Substitutions in a minibinder against YcnE

Target, the putative bacterial monooxygenase YcnE: METTAVKNREDKTGVTFNAYYRVHPDDRQKFIDAVADHIPYTAAQPGCVFYVFAADILDPNTFHLSEGWEDEEAITIHHDSAPFREALNEVMTSVRILDHQGQRYEIAAHADGSPPGGVTVTA

Starting binder, 63 residues: MTKQEIYEEIVKSLGSILSELQREAGEENTEEVRKKIKETFDLAMKVIDESGNSKLAEHLFFH

Folding the sequences together gives this model.
């Protein structure tokens, strides 16, 4: 009997971005509407590992963006895409962003993300 | 400065202007301020397109 080997999918994130956006209270829903239409499209793009906006528990007008990309080619495709360009235009021109910051990180090591009694990070 | 370094500095400068205009709109959201934001954003995107380096969009604070 031949056993079918199922490859466990390793997290392929090579680059991650973390950002926050503090939105004018009167524009909160406008921000949500501007980004919600494009989140599933972006998450489905080749090389997107994750793409998530979340509201800050302590300040509901601050939104955190977490995104993971396999490589620079995936990021370039994303930045060149019409849905990204449209969302950026809509946010930039329709939403008052009072404060923001973001950072890019290049992933040096992966682990399975579950803390066993001894998770080891591989270089 | 190389041509790519010049493009990067231009996009960074336009991003700073956009942030300032967004702060101004937060204080008083006039049609004039919104027009300036739109024009500045369109210019930044045009410069990014001319550079051939879409990575420069990272300087506009939205990914």
């Amino acid at each position: 009997m031949e056993t079918t080997a199922v490859k466990n999918r390793e997290d392929k994130t090579g680059v991650t971005f973390n950002a926050y956006y503090r939105v004018h209270p009167d524009d909160r829903q406008k921000f949500i509407d501007a980004v919600a239409d494009h989140i599933p499209y972006t998450a489905a793009q080749p090389g997107c590992v994750f793409y998530v906006f979340a509201a800050d528990i302590l300040d509901p007008n601050t939104f955190h963006l977490s995104e993971g990309w396999e490589d620079e080619e995936a990021i370039t495709i994303h930045h060149d895409s019409a849905p990204f360009r449209e969302a950026l235009n809509e946010v930039m021109t329709s939403v008052r962003i009072l404060d923001h910051q973001g950072q890019r990180y290049e992933i040096a090591a992966h682990a399975d993300g579950s803390p066993p009694g001894g998770v080891t990070v591989t270089a | 400065m190389t041509k790519q370094e010049i493009y990067e500095e231009i996009v960074k400068s336009l991003g700073s202007i956009l942030s300032e205009l967004q702060r101004e709109a937060g204080e008083e959201n006039t049609e004039e301020v919104r027009k300036k934001i739109k024009e500045t954003f369109d210019l930044a995107m045009k410069v990014i397109d001319e550079s051939g380096n879409s990575k420069l969009a990272e300087h506009l604070f939205f990914h």

The site spans helices, strands and a loop of the target. At the start, binder helix 1 lies against target M92, R96, I97 and H100, while helix 2 follows the target helix from R85 to T93. Helix 3 forms salt bridges with target E72 and R104, and the binder's tail sets F62 among target Y21, V35, F53, F84, A87 and L88. Nothing here is measured; all structures and outcomes are predictions.

The first candidate is N29D, at a binder loop residue that rests against target R96. The interface after N29D is plausibly as stable as before. The aspartate keeps the contact and adds a salt bridge with R96, perhaps too exposed to water to be worth much. The starting design stays.

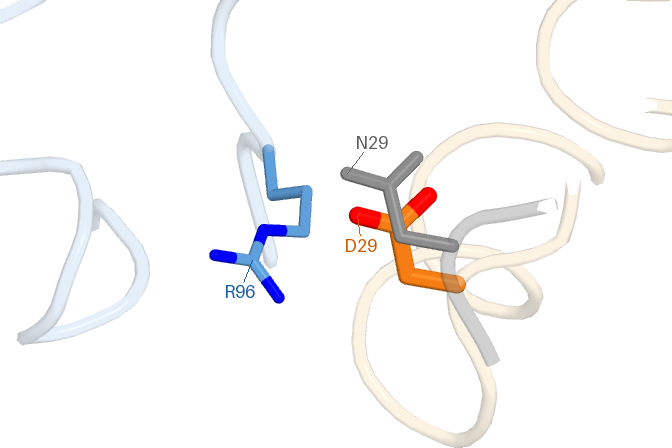
N29D beside target R96, with the old side chain in gray, the new one in orange and the target in blue. Here and below, any dashes link polar atoms that lie close in one sampled model; a bond that most other predictions lack is treated as absent in the text.

Next is Q22R/F41V/F61M. Binder Q22 hydrogen-bonds to the backbone of target M92 and I97, F41 in helix 2 covers target L88, N89 and M92, and F61 in the tail touches target Y21, M92, I97 and H100. In this mutant, predicted binding is diminished. R22 still bonds to the target backbone, but V41 loses target L88 and N89, and the M61 side chain shifts toward target Q101 and G102. Losing aromatic bulk may be the cost, though the effects cannot be separated.

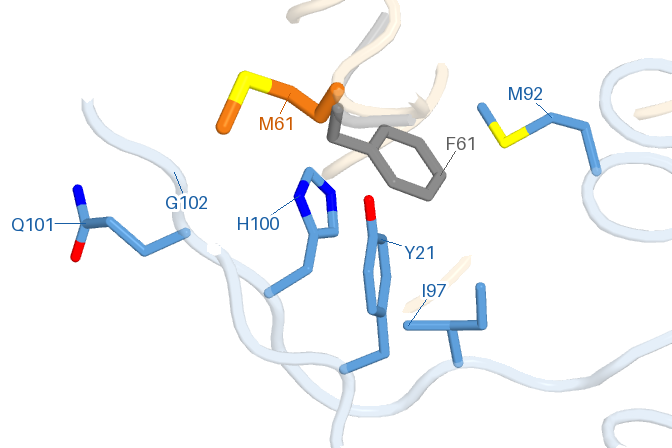
F61M with target Y21, M92, I97, H100, Q101 and G102.

L18M changes a helix 1 residue in contact with target M92. Given L18M, the binder is expected to bind no differently. Methionine meets the same residue, suggesting that either hydrophobic side chain serves. Leucine stays.

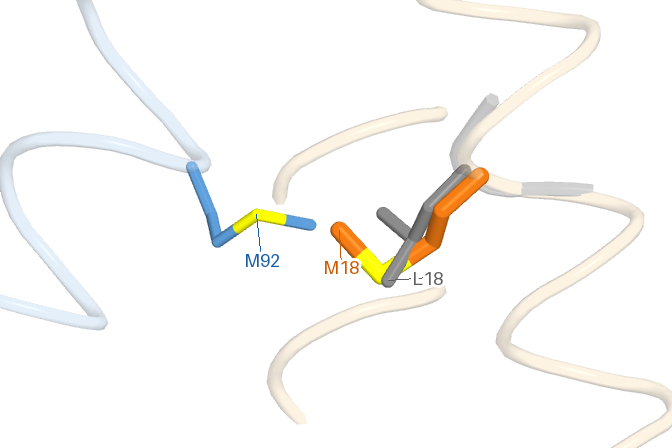
L18M with target M92.

K38R replaces a helix 2 lysine that hydrogen-bonds to target N89 and leans on T93. It gives a predicted affinity that is conserved, and is not kept. Arginine moves the hydrogen bond to target T93, apparently an even trade.

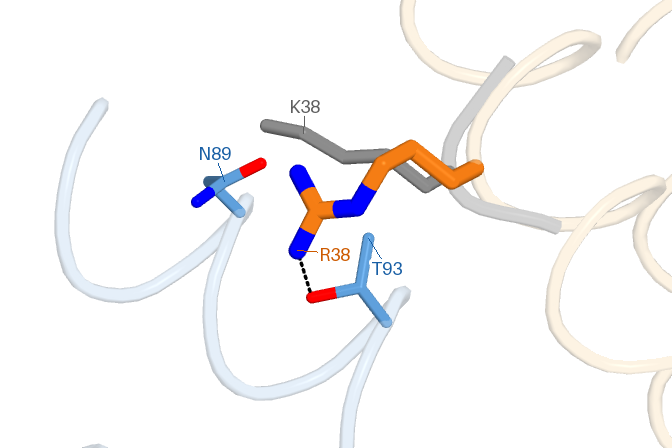
K38R with target N89 and T93.

H63N alters the binder's terminal residue, which touches target F17 and bonds through its backbone to target Y51 and H78. With H63N, the starting design is expected to be outperformed, and this becomes the best design so far. N63 only grazes target H100 and Q101, while binder F61 gains target H79 and binder F62 gains target A19. Releasing the histidine may let the tail settle differently, but the contacts do not clearly explain the gain.

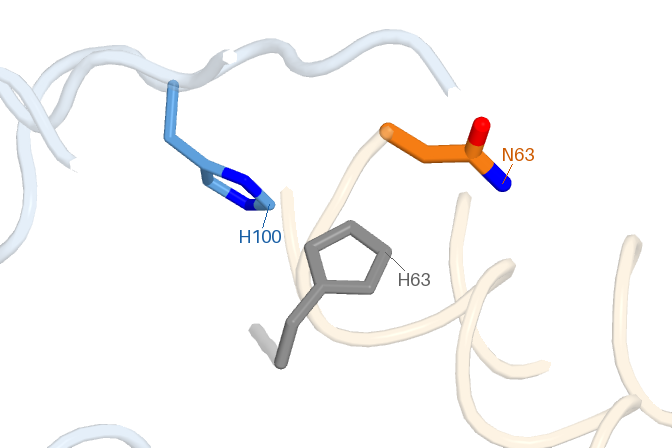
H63N with target H100, the old binder laid onto the new pose.

A57V, made on the H63N design, changes a helix 3 alanine with no lasting target contact. The interface afterward is plausibly far more stable, and A57V is carried forward. Valine reaches target F84, probably filling a hydrophobic gap that alanine leaves open. Helix 1 also gains contacts: binder Q22, R23 and E27 now engage target H100, D99 and H24, respectively.

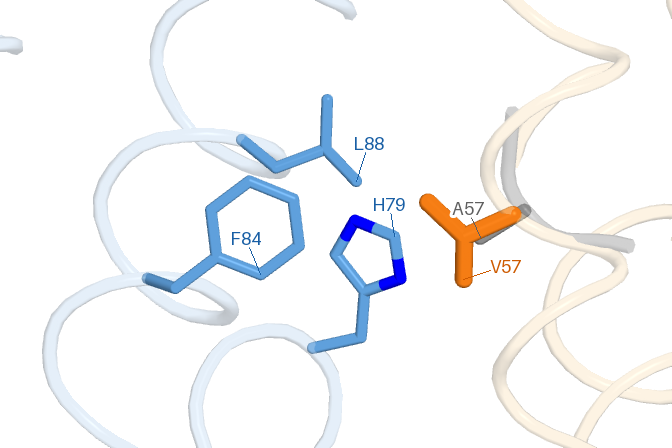
A57V with target H79, F84 and L88.

F41N/S54L/K55Q is made on A57V/H63N. There, binder F41 covers target L88, N89, M92 and T93, while in helix 3, S54 touches target H79 and K55 sits near the like charge of target R104. Predicted binding of this mutant is greatly diminished. N41 bonds to target N89 but loses L88 and T93, L54 meets target T76 and D80, and Q55 bonds to target R104. A small polar residue on a largely hydrophobic patch is a likely cause, though not an isolated one.

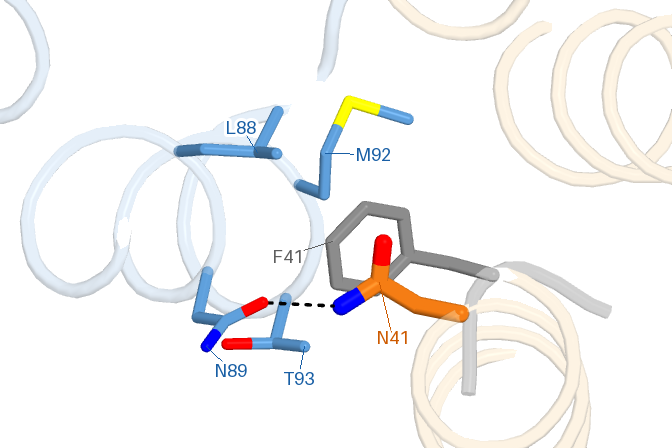
F41N with target L88, N89, M92 and T93.

S54H changes only the serine against target H79. Given S54H, the binder is predicted to bind worse. Histidine contacts and hydrogen-bonds to target D80 but leaves H79, so the ring may be too large to sit where serine does.

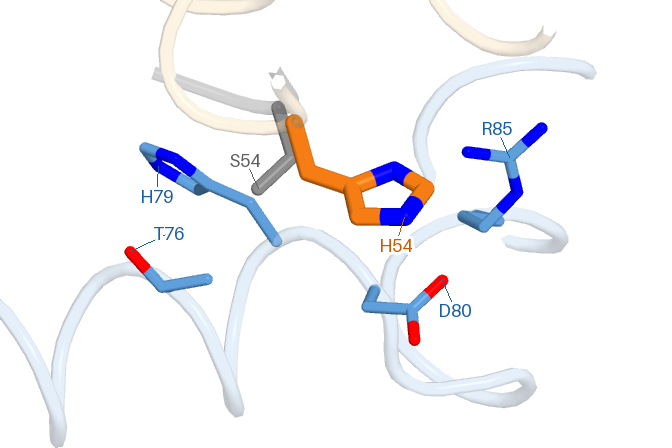
S54H with target T76, H79, D80 and R85.

S54T adds just a methyl group to the same serine beside target H79. The computed affinity is compromised. Threonine keeps H79 and also presses on and bonds to target D80, yet distant binder E27 loses target H24 and L98, as it does with S54H. Extra bulk here may shift the whole binder.

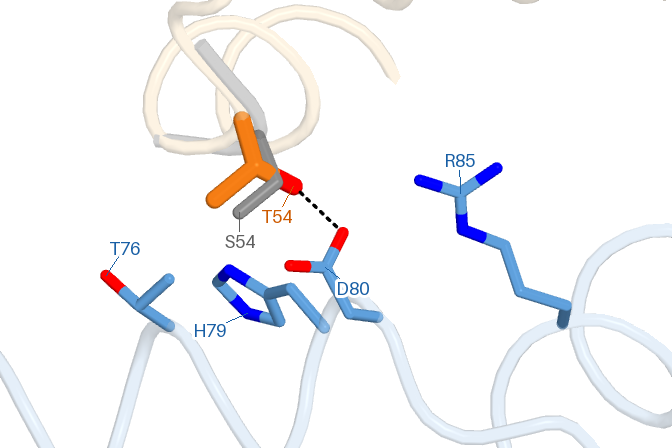
S54T with target T76, H79, D80 and R85.

F41L replaces the ring lying across target L88, N89, M92 and T93. Following F41L, the binder is predicted to bind less tightly. Leucine retains all of these but T93. Hydrophobic character alone seems insufficient, and the broad ring probably covers this helix better.

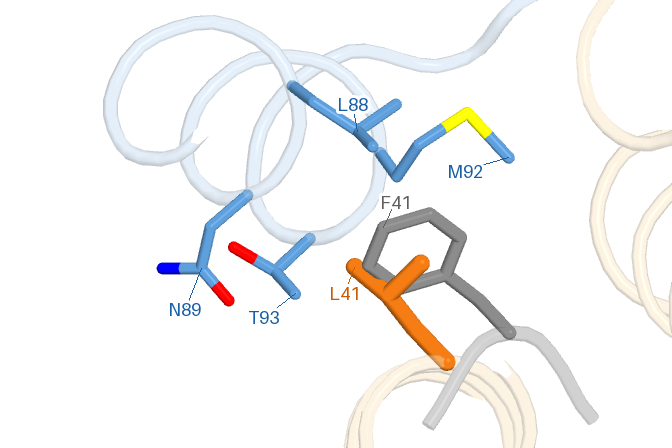
F41L with target L88, N89, M92 and T93.

E27L changes a helix 1 glutamate that touches target H24 and L98 and makes a backbone hydrogen bond to H24. The interface after E27L is plausibly less stable. Leucine finds no persistent partner, so the loss of this edge contact may be responsible.

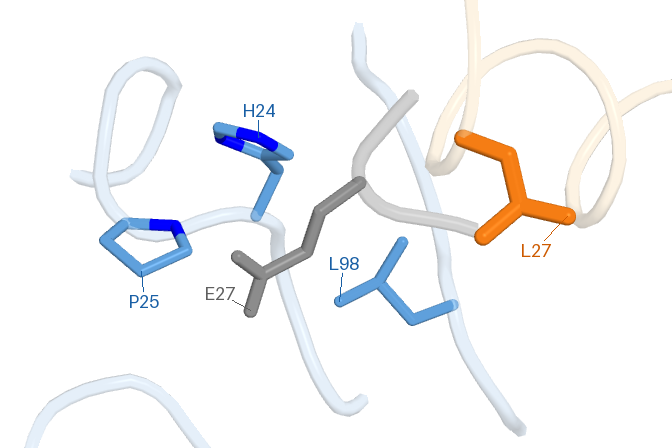
E27L with target H24, P25 and L98.

R23P/R34T/D42L spans helices 1 and 2. Binder R23 forms a salt bridge with target D99, R34 lies against the like-charged target R96, and D42 just brushes target N89 and T93. Modelled binding of this mutant is sharply diminished. It cannot be placed reliably on the target, so its contacts are unknown. Proline may disrupt helix 1 as well as remove the salt bridge, but the other substitutions could contribute.

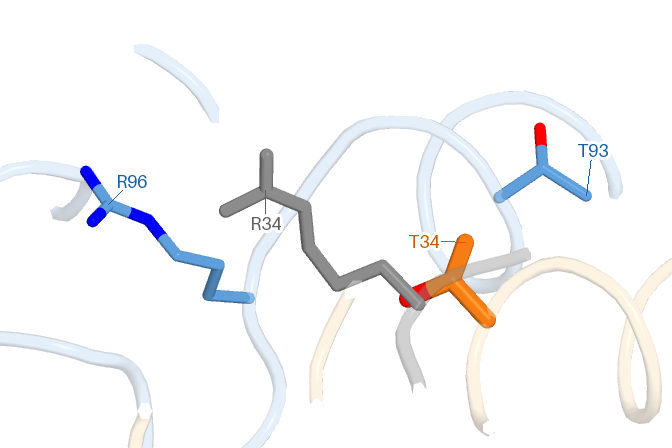
R34T with target T93 and R96, the variant laid onto the earlier design's pose.

In N29P/F61P/N63H, the old binder N29 rests on target R96, F61 touches target Y21, L88 and M92 and pairs its backbone with target G102, and N63 skims target Q101. Given these substitutions, the binder is expected to bind worse. P29 nearly lets go of target R96, P61 sits on target M92 and H100, and H63 returns to target F17. Undoing H63N plausibly accounts for some of the loss.

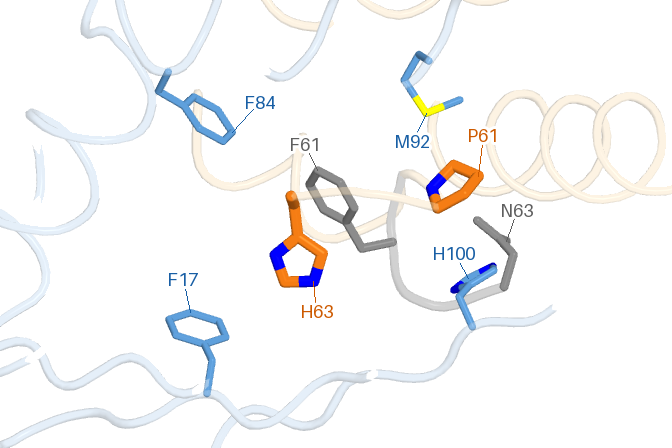
F61P and N63H with target F17, F84, M92 and H100, the old binder laid onto the new pose.

E27P/F61P/N63H combines the same tail substitutions with a change to the glutamate on target H24 and L98. The predicted affinity is severely compromised. P61 and H63 find the same partners as in the previous candidate, while P27 holds none. The steeper drop may reflect lost E27 contacts and a proline straining helix 1.

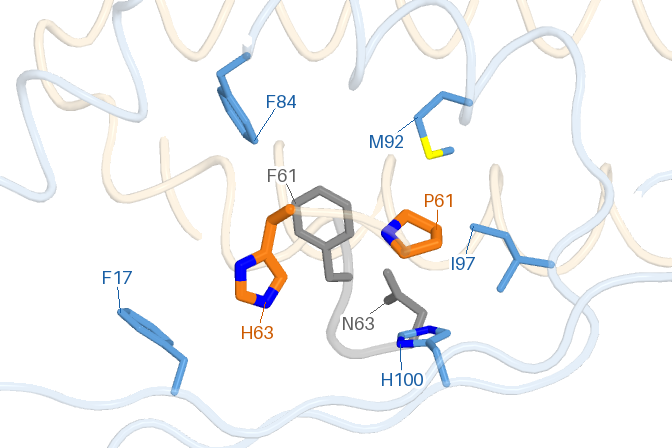
F61P and N63H with target F17, F84, M92, I97 and H100, the old binder laid onto the new pose.

N29L puts a hydrophobic residue at the loop position against target R96. The best design so far, still A57V/H63N, is expected to remain the better binder. Leucine keeps the contact, but binder R34 comes off target R96 and binder E27 off target H24 and L98. A small polar residue may support this loop better.

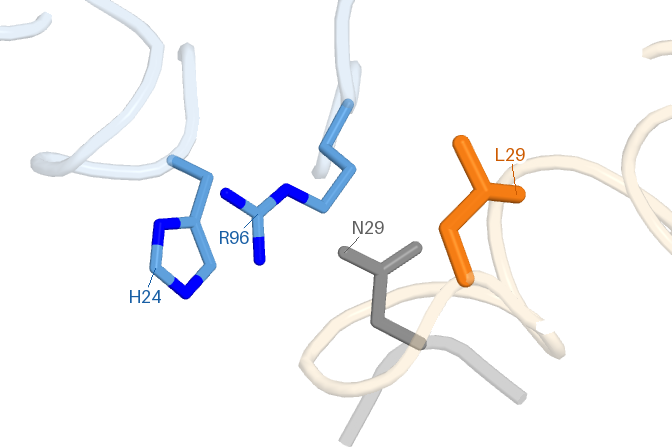
N29L with target H24 and R96.

Q22W replaces the helix 1 glutamine that now touches target I97 and hydrogen-bonds to H100. Following Q22W, the binder is predicted to bind much less tightly. Tryptophan spreads over target M92, T93, V95, R96 and I97, but the H100 bond goes, along with the binder's R23 salt bridge and E27 packing. The large ring may wedge helix 1 out of place.

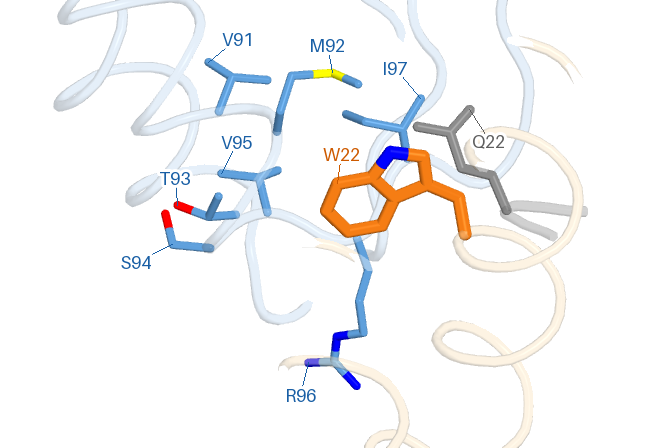
Q22W with target V91 through I97.

In R23E/I37M/V57M, the old binder R23 pairs with target D99, I37 in helix 2 scarcely reaches target M92, and V57 touches target F84. The resulting interface is plausibly less stable. M37 meets target T93 and M57 spans target H79, F84 and L88, while E23 has no regular partner. Reversing the charge near target D99 may outweigh the added packing, though none of these is tested alone.

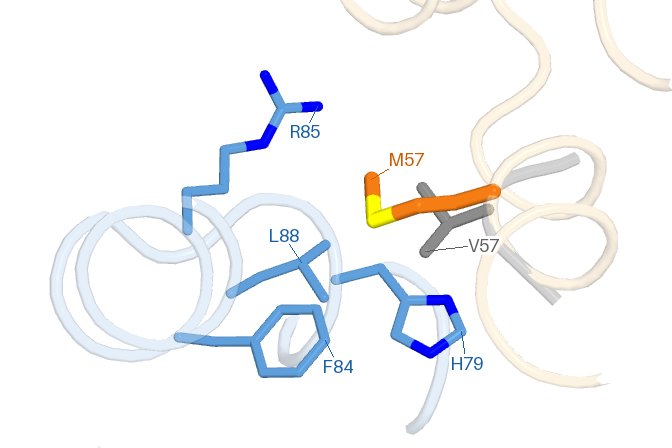
V57M with target H79, F84, R85 and L88.

N29D/K55N/F61P changes the binder asparagine on target R96, the lysine near target R104, and the phenylalanine on target Y21, L88 and M92. With these substitutions, the best design so far is expected to be outperformed, and all are kept. D29 forms a salt bridge with target R96, N55 hydrogen-bonds to target T76 and H79, and P61 lies on target M92 and H100. N29D alone is neutral on the starting design, and F61P also appears in poorer candidates. K55N, which trades repulsion for hydrogen bonds, is therefore a plausible contributor, but only the combination is shown to help.

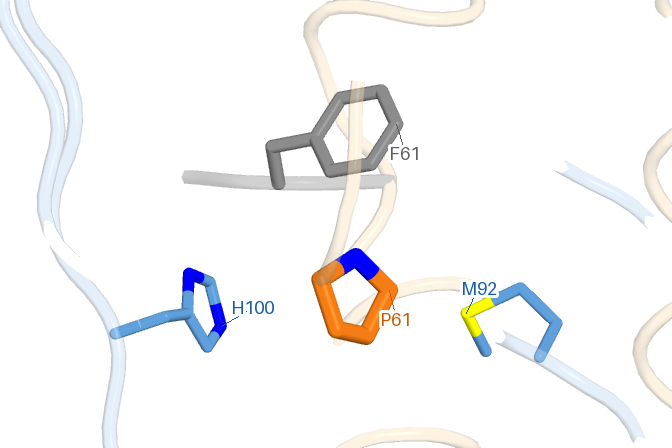
F61P with target M92 and H100, the old binder laid onto the new pose.

The best design overall is N29D/K55N/A57V/F61P/H63N. It is predicted to bind far better than the start, and its interface is modelled with confidence.

Final sequence: MTKQEIYEEIVKSLGSILSELQREAGEEDTEEVRKKIKETFDLAMKVIDESGNSNLVEHLPFN

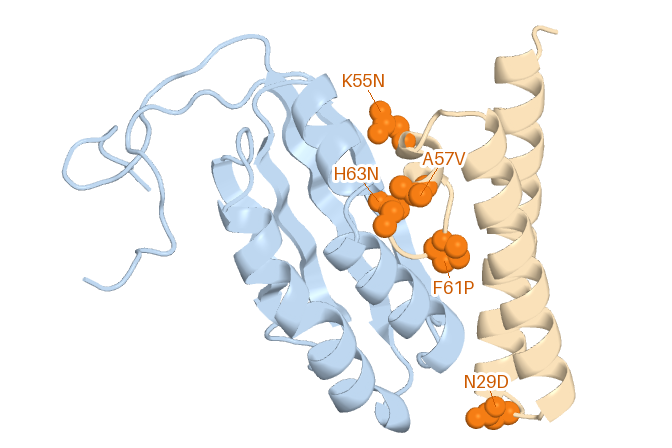
The final complex, with the target in pale blue, the binder in pale orange and the side chains that differ from the start as orange spheres.

Against YcnE, the predictions favor a hydrophobic center. Binder F41 lays an aromatic ring across target L88, N89 and M92, and V57, the source of the largest predicted gain, adds a compact hydrophobic side chain at target F84. Binder L18, M45, L60 and P61 extend this surface, and F62, never varied, sits among target Y21, F31, V35, F53, L88 and V91.

Around that center, the predictions favor polar binder residues: glutamine at 22, glutamate at 27, aspartate or asparagine at 29 facing target R96, serine at 54 beside target H79, and asparagine over histidine at 63. Asparagine at 55 and proline at 61 are supported only in combination. The predictions argue against shrinking binder F41, enlarging S54, placing tryptophan at 22 or leucine at 27 or 29, and probably against proline in helix 1. An added local contact often fails to improve predicted binding when contacts elsewhere are lost with it.